# Fitting a helical minibinder to a DUF2190 family protein

The surface this binder covers is a patchwork of strands, loops and a short helix, with hydrophobic side chains lying beside exposed backbone groups. It belongs to a DUF2190 family protein from a Candidatus Pacearchaeota archaeon.

Target sequence: MAVVVITTLLGNQGDPVEYIVDQTVAVPKGTIMRISSSPQTALAATTDGQFFAGVAAVEVKANTGVTKLALLTHFVGEFTSDTAGMTLGQPVKIDTGSNLVSTADSDTIATAGEVVGLSLETVTDGNRGAVLVNL

Starting 66-residue minibinder: DDDDDDEEDLEGLSFEQLIRMERSARSIALEAALLAEDYDPAFGDAARRWARKLKVIERRIRRRRQ

The predicted pose of the binder on its target:
Amino acid sequence: MAVVVITTLLGNQGDPVEYIVDQTVAVPKGTIMRISSSPQTALAATTDGQFFAGVAAVEVKANTGVTKLALLTHFVGEFTSDTAGMTLGQPVKIDTGSNLVSTADSDTIATAGEVVGLSLETVTDGNRGAVLVNL
Amino acid sequence: DDDDDDEEDLEGLSFEQLIRMERSARSIALEAALLAEDYDPAFGDAARRWARKLKVIERRIRRRRQ
Repeated sequence: MAVVVITTLLGNQGDPVEYIVDQTVAVPKGTIMRISSSPQTALAATTDGQFFAGVAAVEVKANTGVTKLALLTHFVGEFTSDTAGMTLGQPVKIDTGSNLVSTADSDTIATAGEVVGLSLETVTDGNRGAVLVNL
Repeated sequence: DDDDDDEEDLEGLSFEQLIRMERSARSIALEAALLAEDYDPAFGDAARRWARKLKVIERRIRRRRQ
């Protein structure tokens, strides 16, 4: 359950986008977040089909009254692939599990909402690799 | 002049979801095209595929605005 490692490699981090979050739920720094049906609201991503909102820029501890969280949408990060790995040059999307991505090479148009970024390296079998996020 | 192979897949999506899809597809298509030219041709396939997706999404957004 490794979180995304946020780096400054290859470029500048963009300005984060603030989302409403559930103050009763802890969010570690580096958590992949998805949008909710509620406006400007984000939750941890848990399964494919969820729309990518960004990556948690800071930690939110549960039950401390914090209801807003900055999400990064422009940065290079180290992401964990599913068992199929990631391929240089292919987009990656939210995958089932905590903080996992998989190749987004499906022809279905809805995949565009799940996309996290472009893989910058080829890695295999659940290994971590660099992804350019620019959304 | 209809590129919308996947219009049925876009039914039921909220306007906010469509706007996010547009942003993502545009970003991927642009970034992949730049990387294909400057760094590695492996990005070229993603650039072409996501530009096509972007076109379909843009058409659906125009319909929703009318």

All structures and outcomes here are computed predictions about the interface, with nothing measured. Each variant is compared with the parent sequence, the best design up to that point.

## S27V+F43H

Does S27V+F43H disrupt association with the target?

Result: Yes, predicted association is severely disrupted.

In the parent, binder Ser27 hydrogen-bonds to the backbone of target Asn134, while binder Phe43 rests on target Leu88, Gly89 and Leu118. The variant has no reliable placement. Valine lacks serine's hydroxyl and histidine is more polar than phenylalanine, so either could be responsible.

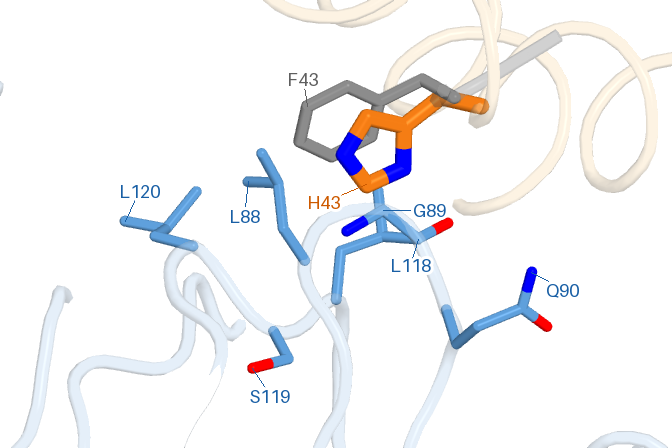
F43H overlaid on the parent's pose near target Leu88 and Leu118, with the old side chain gray, the new one orange and target residues blue. Each close-up shows one of several predicted models, with close polar atoms joined by dashes; some don't hold up in repeat predictions, and the text doesn't count them.

## F43Y+K53R

Gain, loss or no change from F43Y+K53R?

Result: A large predicted loss.

Binder Lys53 normally hydrogen-bonds to the target backbone at Ser106 and Thr108. Arginine might fit that loop poorly, or tyrosine's hydroxyl might clash with the greasy patch around binder position 43. No convincing complex emerges to separate these possibilities.

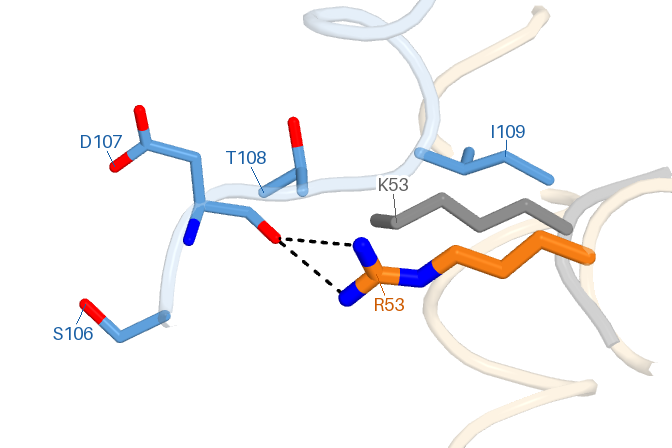
K53R beside target residues Ser106 to Ile109.

## Q17R+R20H

Is complex formation favoured or disfavoured by Q17R+R20H?

Result: Strongly favoured in the prediction, making this the parent sequence.

Binder Arg17 keeps glutamine's contact with target Phe51 and adds Ile35. Binder His20 trades a hydrogen bond to target Tyr19 for one to the Phe52 backbone, retaining Ile35 and Phe51 and adding Leu135. A compact ring that both packs and hydrogen-bonds may suit this patch, though neither mutation is tested alone.

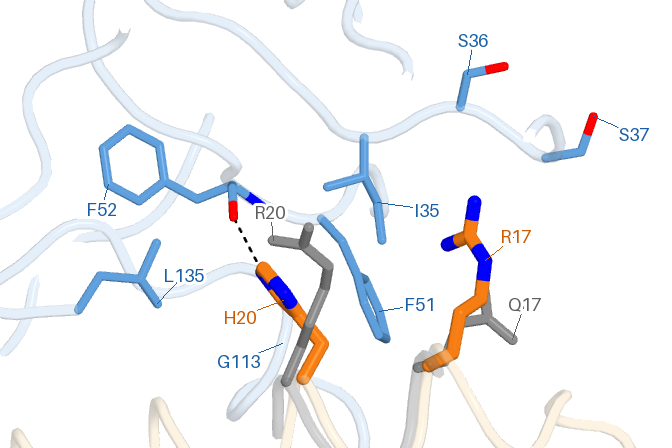
Q17R+R20H near target Ile35, Phe51, Phe52 and Leu135.

## I28P+E31K

Is I28P+E31K neutral as far as binding goes?

Result: No, it is predicted to be highly detrimental.

In the parent, binder Ile28 covers target Val115, Gly117 and Leu118, and binder Glu31 hydrogen-bonds to target Asn134. The variant cannot be placed with confidence. Proline may distort the binder's second helix, while lysine reverses a charge at the interface.

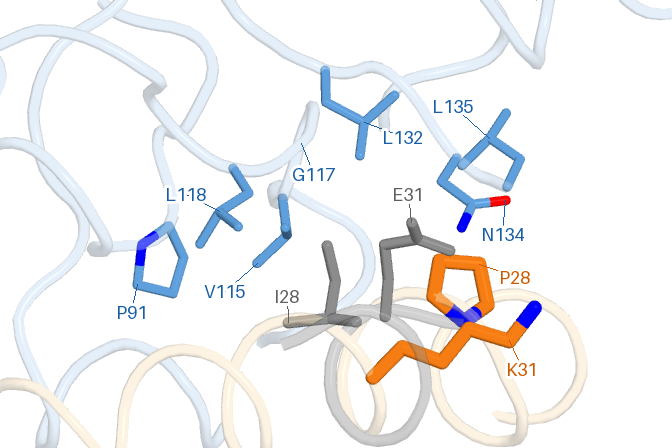
I28P+E31K near target Val115, Leu118 and Asn134.

## L34E+A46I

Assume L34E+A46I is introduced. Is binding predicted to drop?

Result: Yes, it is predicted to drop sharply.

Binder position 34 makes no lasting target contact either way. Binder Ile46 keeps alanine's contact with target Pro91 and adds Gln90, but binder Ala32 loses target Leu118. The branched side chain may be too bulky for this spot.

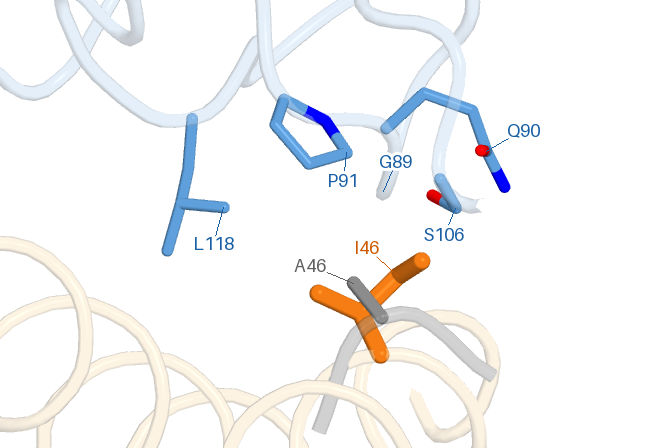
A46I beside target Gln90 and Pro91.

## A46I+W50F

Would A46I+W50F tighten or loosen the grip on the target?

Result: Loosen it considerably, according to the prediction.

Binder Ile46 still meets target Pro91. Binder Phe50 keeps tryptophan's contacts with target Pro91 and Val115, exchanging Ala104 and Thr111 for Ala112. Two poor variants now share A46I, making it the likelier culprit.

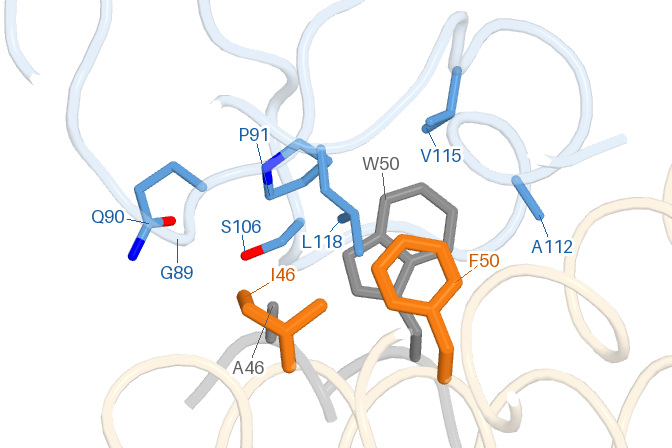
A46I+W50F near target Pro91, Ala112 and Val115.

## E22R+R49K

Does E22R+R49K disrupt association?

Result: No, predicted association is essentially unaffected, and the parent stays.

Binder position 22 has no stable target contact with either charge. Binder Lys49 hydrogen-bonds to target Ser106, which arginine only brushes, but binder Lys53 loses its bond to the target's Asp107 backbone. These changes may cancel.

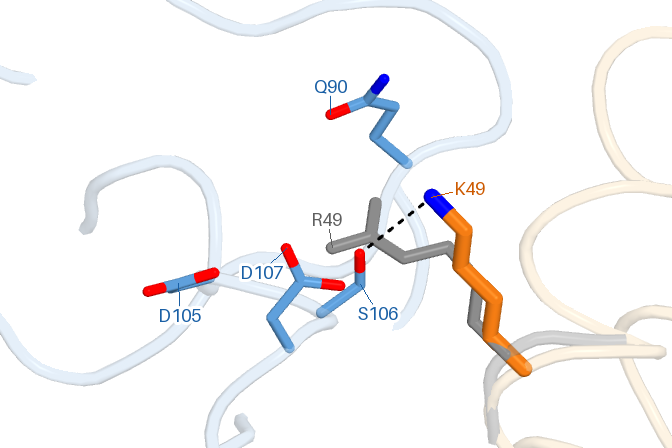
R49K near target Ser106 and Asp107.

## W50V+V56Y

Gain, loss or no change from W50V+V56Y?

Result: A heavy loss in predicted binding.

No dependable bound arrangement appears. Valine may be too small to replace binder Trp50 across target Pro91 and Val115, while tyrosine may crowd target Ile109, where binder Val56 normally sits.

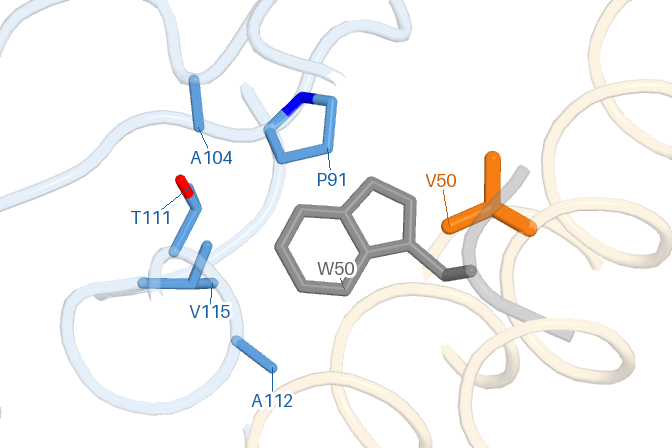
W50V overlaid on the parent's pose near target Pro91, Ala104, Thr111 and Val115.

## I28T+W50F

Is complex formation favoured or disfavoured by I28T+W50F?

Result: Favoured in the model, and both mutations join the parent sequence.

Binder Thr28 only grazes target Val115 and Leu118, where isoleucine packs. Binder Phe50 lies against target Pro91, Ala112 and Val115, and binder Glu31 gains packing against target Asn134. Smaller side chains may let the helices settle better. W50F also appears in a poor variant with A46I, so the credit stays with the pair.

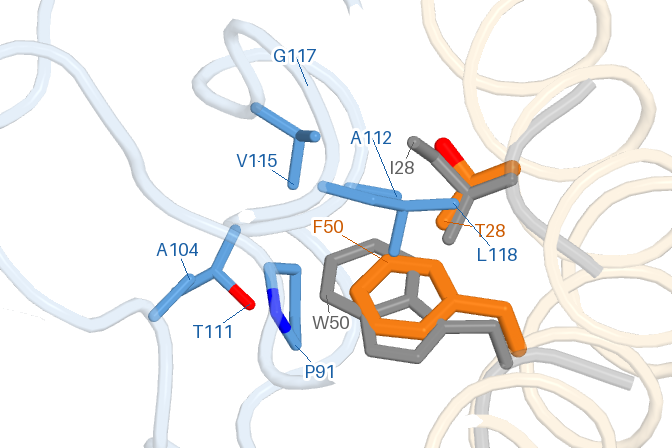
I28T+W50F near target Pro91, Ala112, Val115 and Leu118.

## L10I+R23I

Is L10I+R23I a neutral change for binding?

Result: Yes, it is predicted to be about neutral and is not carried forward.

Binder Ile10 retains leucine's contact with target Ile109 and adds Ala110, while binder Ile23 gives up most of arginine's contact with target Leu135. Packing gained in one place may offset packing lost in another.

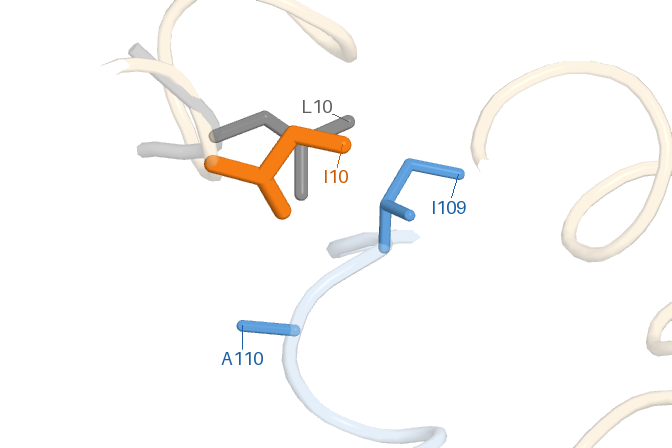
L10I beside target Ile109 and Ala110.

## A32F+A46Q

Suppose A32F+A46Q is introduced. Is binding expected to fall?

Result: Yes, a steep fall is expected.

Binder Phe32 reaches target Gly89 as well as Leu118, and binder Gln46 replaces packing against target Pro91 with a hydrogen bond to Gln90. The binder shifts, and its Phe43 loses target Leu88 and Leu118. Enlarging these alanines seems to displace a useful neighbour.

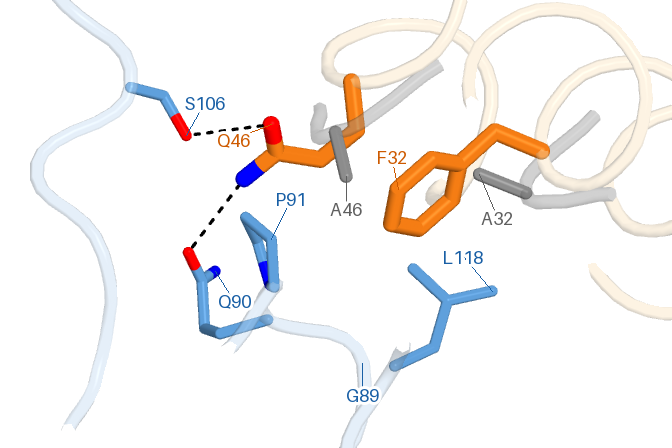
A32F+A46Q near target Gly89, Gln90, Pro91 and Leu118.

## Y39V+K55R

Would Y39V+K55R tighten or loosen the grip?

Result: Likely neither; modelled binding is similar, so the parent stands.

Binder Tyr39 only skims target Leu120, so valine has little contact to lose. Binder position 55 keeps its positive charge and still has no consistent partner on the target.

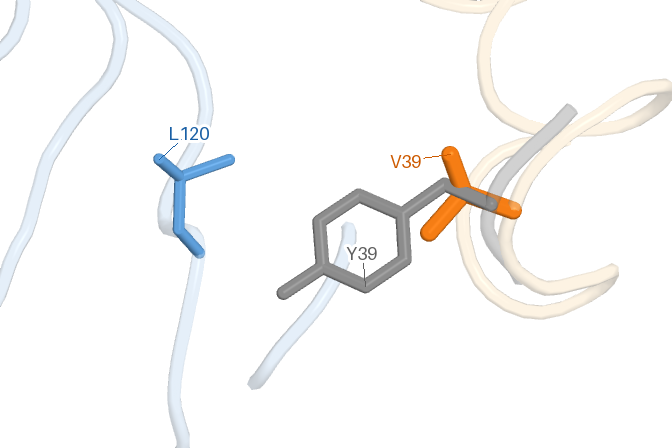
Y39V near target Leu120.

## E16P+D40S

Does E16P+D40S disrupt association?

Result: No, computed association hardly changes, and the parent is kept.

Proline removes binder Glu16's faint contacts with target Ser37, Pro39 and Gln40. In a binder loop, serine reduces Asp40's packing against target Leu88 to a light touch. Both sites seem peripheral, and proline is often easier to accommodate near a helix's start.

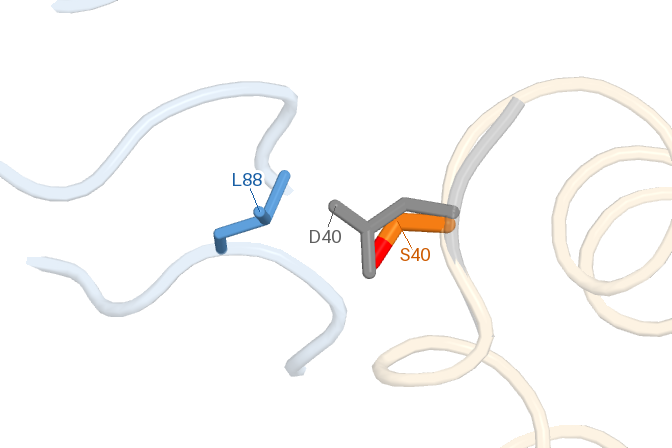
D40S beside target Leu88.

## R49D+F50Y

Gain, loss or no change from R49D+F50Y?

Result: No appreciable change is predicted, and neither mutation is retained.

Binder Tyr50 keeps phenylalanine's contacts with target Pro91, Ala112 and Val115, suggesting room for a hydroxyl. Binder Asp49 rests against target Ser106, giving up the hydrogen bonds arginine makes in this parent to target Gln90 and the Ala104 backbone. Those bonds appear dispensable.

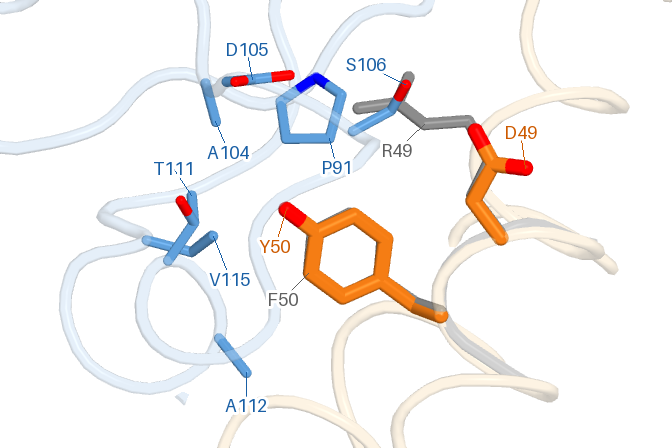
R49D+F50Y near target Pro91, Ser106, Ala112 and Val115.

## H20L+R23M

Is complex formation favoured or disfavoured by H20L+R23M?

Result: Disfavoured in the prediction.

Binder Leu20 keeps target Ile35 but loses Phe51, Leu135 and the bond to the Phe52 backbone. Binder Met23 also lets go of target Leu135. Since the variant containing R23I is tolerated, losing histidine is the more plausible cause.

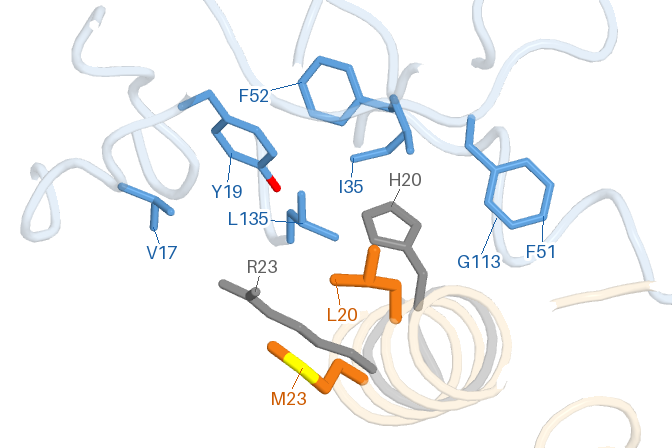
H20L+R23M near target Ile35, Phe51, Phe52 and Leu135.

## L13D+E31G

Is L13D+E31G neutral for binding?

Result: No, it is computed to be very harmful.

The variant finds no well-defined position on the target. Glycine removes binder Glu31's packing against target Leu118, Leu132 and Asn134, along with its Asn134 hydrogen bond, and may weaken the helix. Binder Leu13 has no regular target contact, though aspartate there could disturb the binder's own fold.

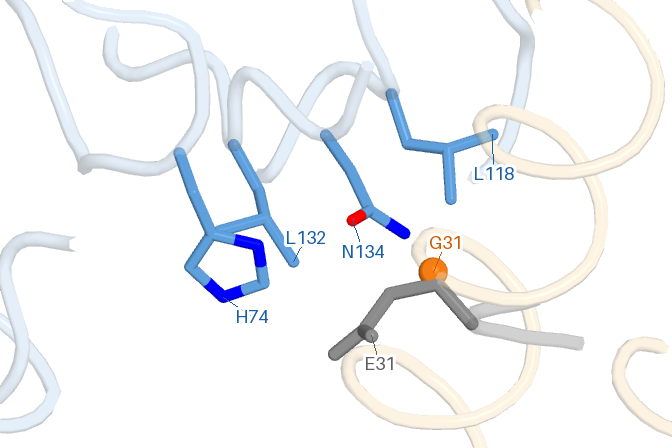
E31G overlaid on the parent's pose near target Leu118, Leu132 and Asn134.

## R49K+K53N

Assume R49K+K53N is introduced. Is binding predicted to drop?

Result: No, it is predicted to stay roughly level, leaving the parent in place.

Binder Asn53 keeps target Ile109 and the Ser106 backbone bond, but loses lysine's bonds to the Asp107 and Thr108 backbone. Binder Lys49 exchanges arginine's hydrogen bonds for a salt bridge with target Asp107, which may compensate.

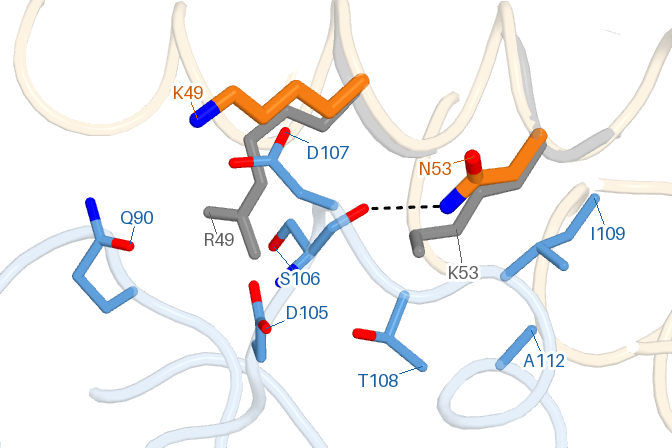
R49K+K53N beside target Ser106, Asp107, Thr108 and Ile109.

## The final design: Q17R+R20H+I28T+W50F

The best design overall carries Q17R+R20H+I28T+W50F. Its interface is confidently modelled, and its predicted binding is far better than that of the starting design.

Final sequence: DDDDDDEEDLEGLSFERLIHMERSARSTALEAALLAEDYDPAFGDAARRFARKLKVIERRIRRRRQ

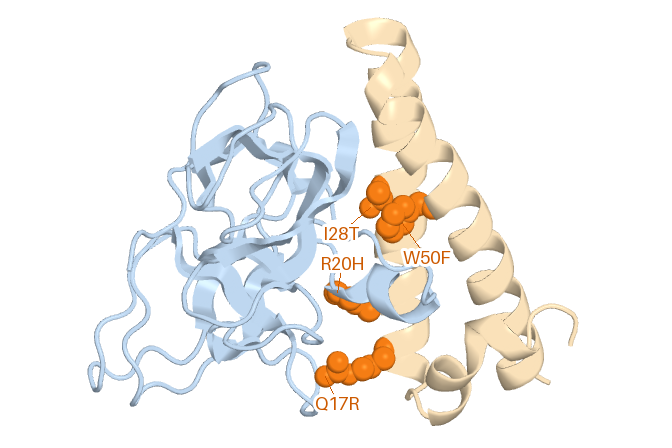
The final complex, with the target pale blue, the binder pale orange and the side chains changed by Q17R+R20H+I28T+W50F as orange spheres.

## What this target wants from a binder

Along the binder's second helix, the predictions favour side chains that combine packing with polar chemistry. Binder Arg17 and His20 cover target Ile35 and Phe51, with the histidine also bonding to backbone. Binder Glu31 lies across target Leu118 and Leu132 while bonding to Asn134. Binder Ser24, Ser27 and Thr28 keep the stretch between them small and polar.

On the third helix, the models favour aromatic rings: binder Phe43 against target Leu88 and Leu118, and phenylalanine or tyrosine at binder position 50 over target Pro91, Ala112 and Val115. Binder position 53 suits a hydrogen-bond donor to the target backbone around Ser106, either lysine or, alongside R49K, asparagine. Hydrophobic binder residues Leu10, Met21, Val56 and Ile57 surround target Ile109.

The predictions argue against bulk at binder Ala32 and especially Ala46, polar rings at 43, leucine at 20, valine at 50, proline at 28, and lysine or glycine at 31. Each warning is an inference from paired mutations. Binder positions 16, 22, 39, 40, 49 and 55 look more forgiving, although the variants that change them bring no clear predicted gain.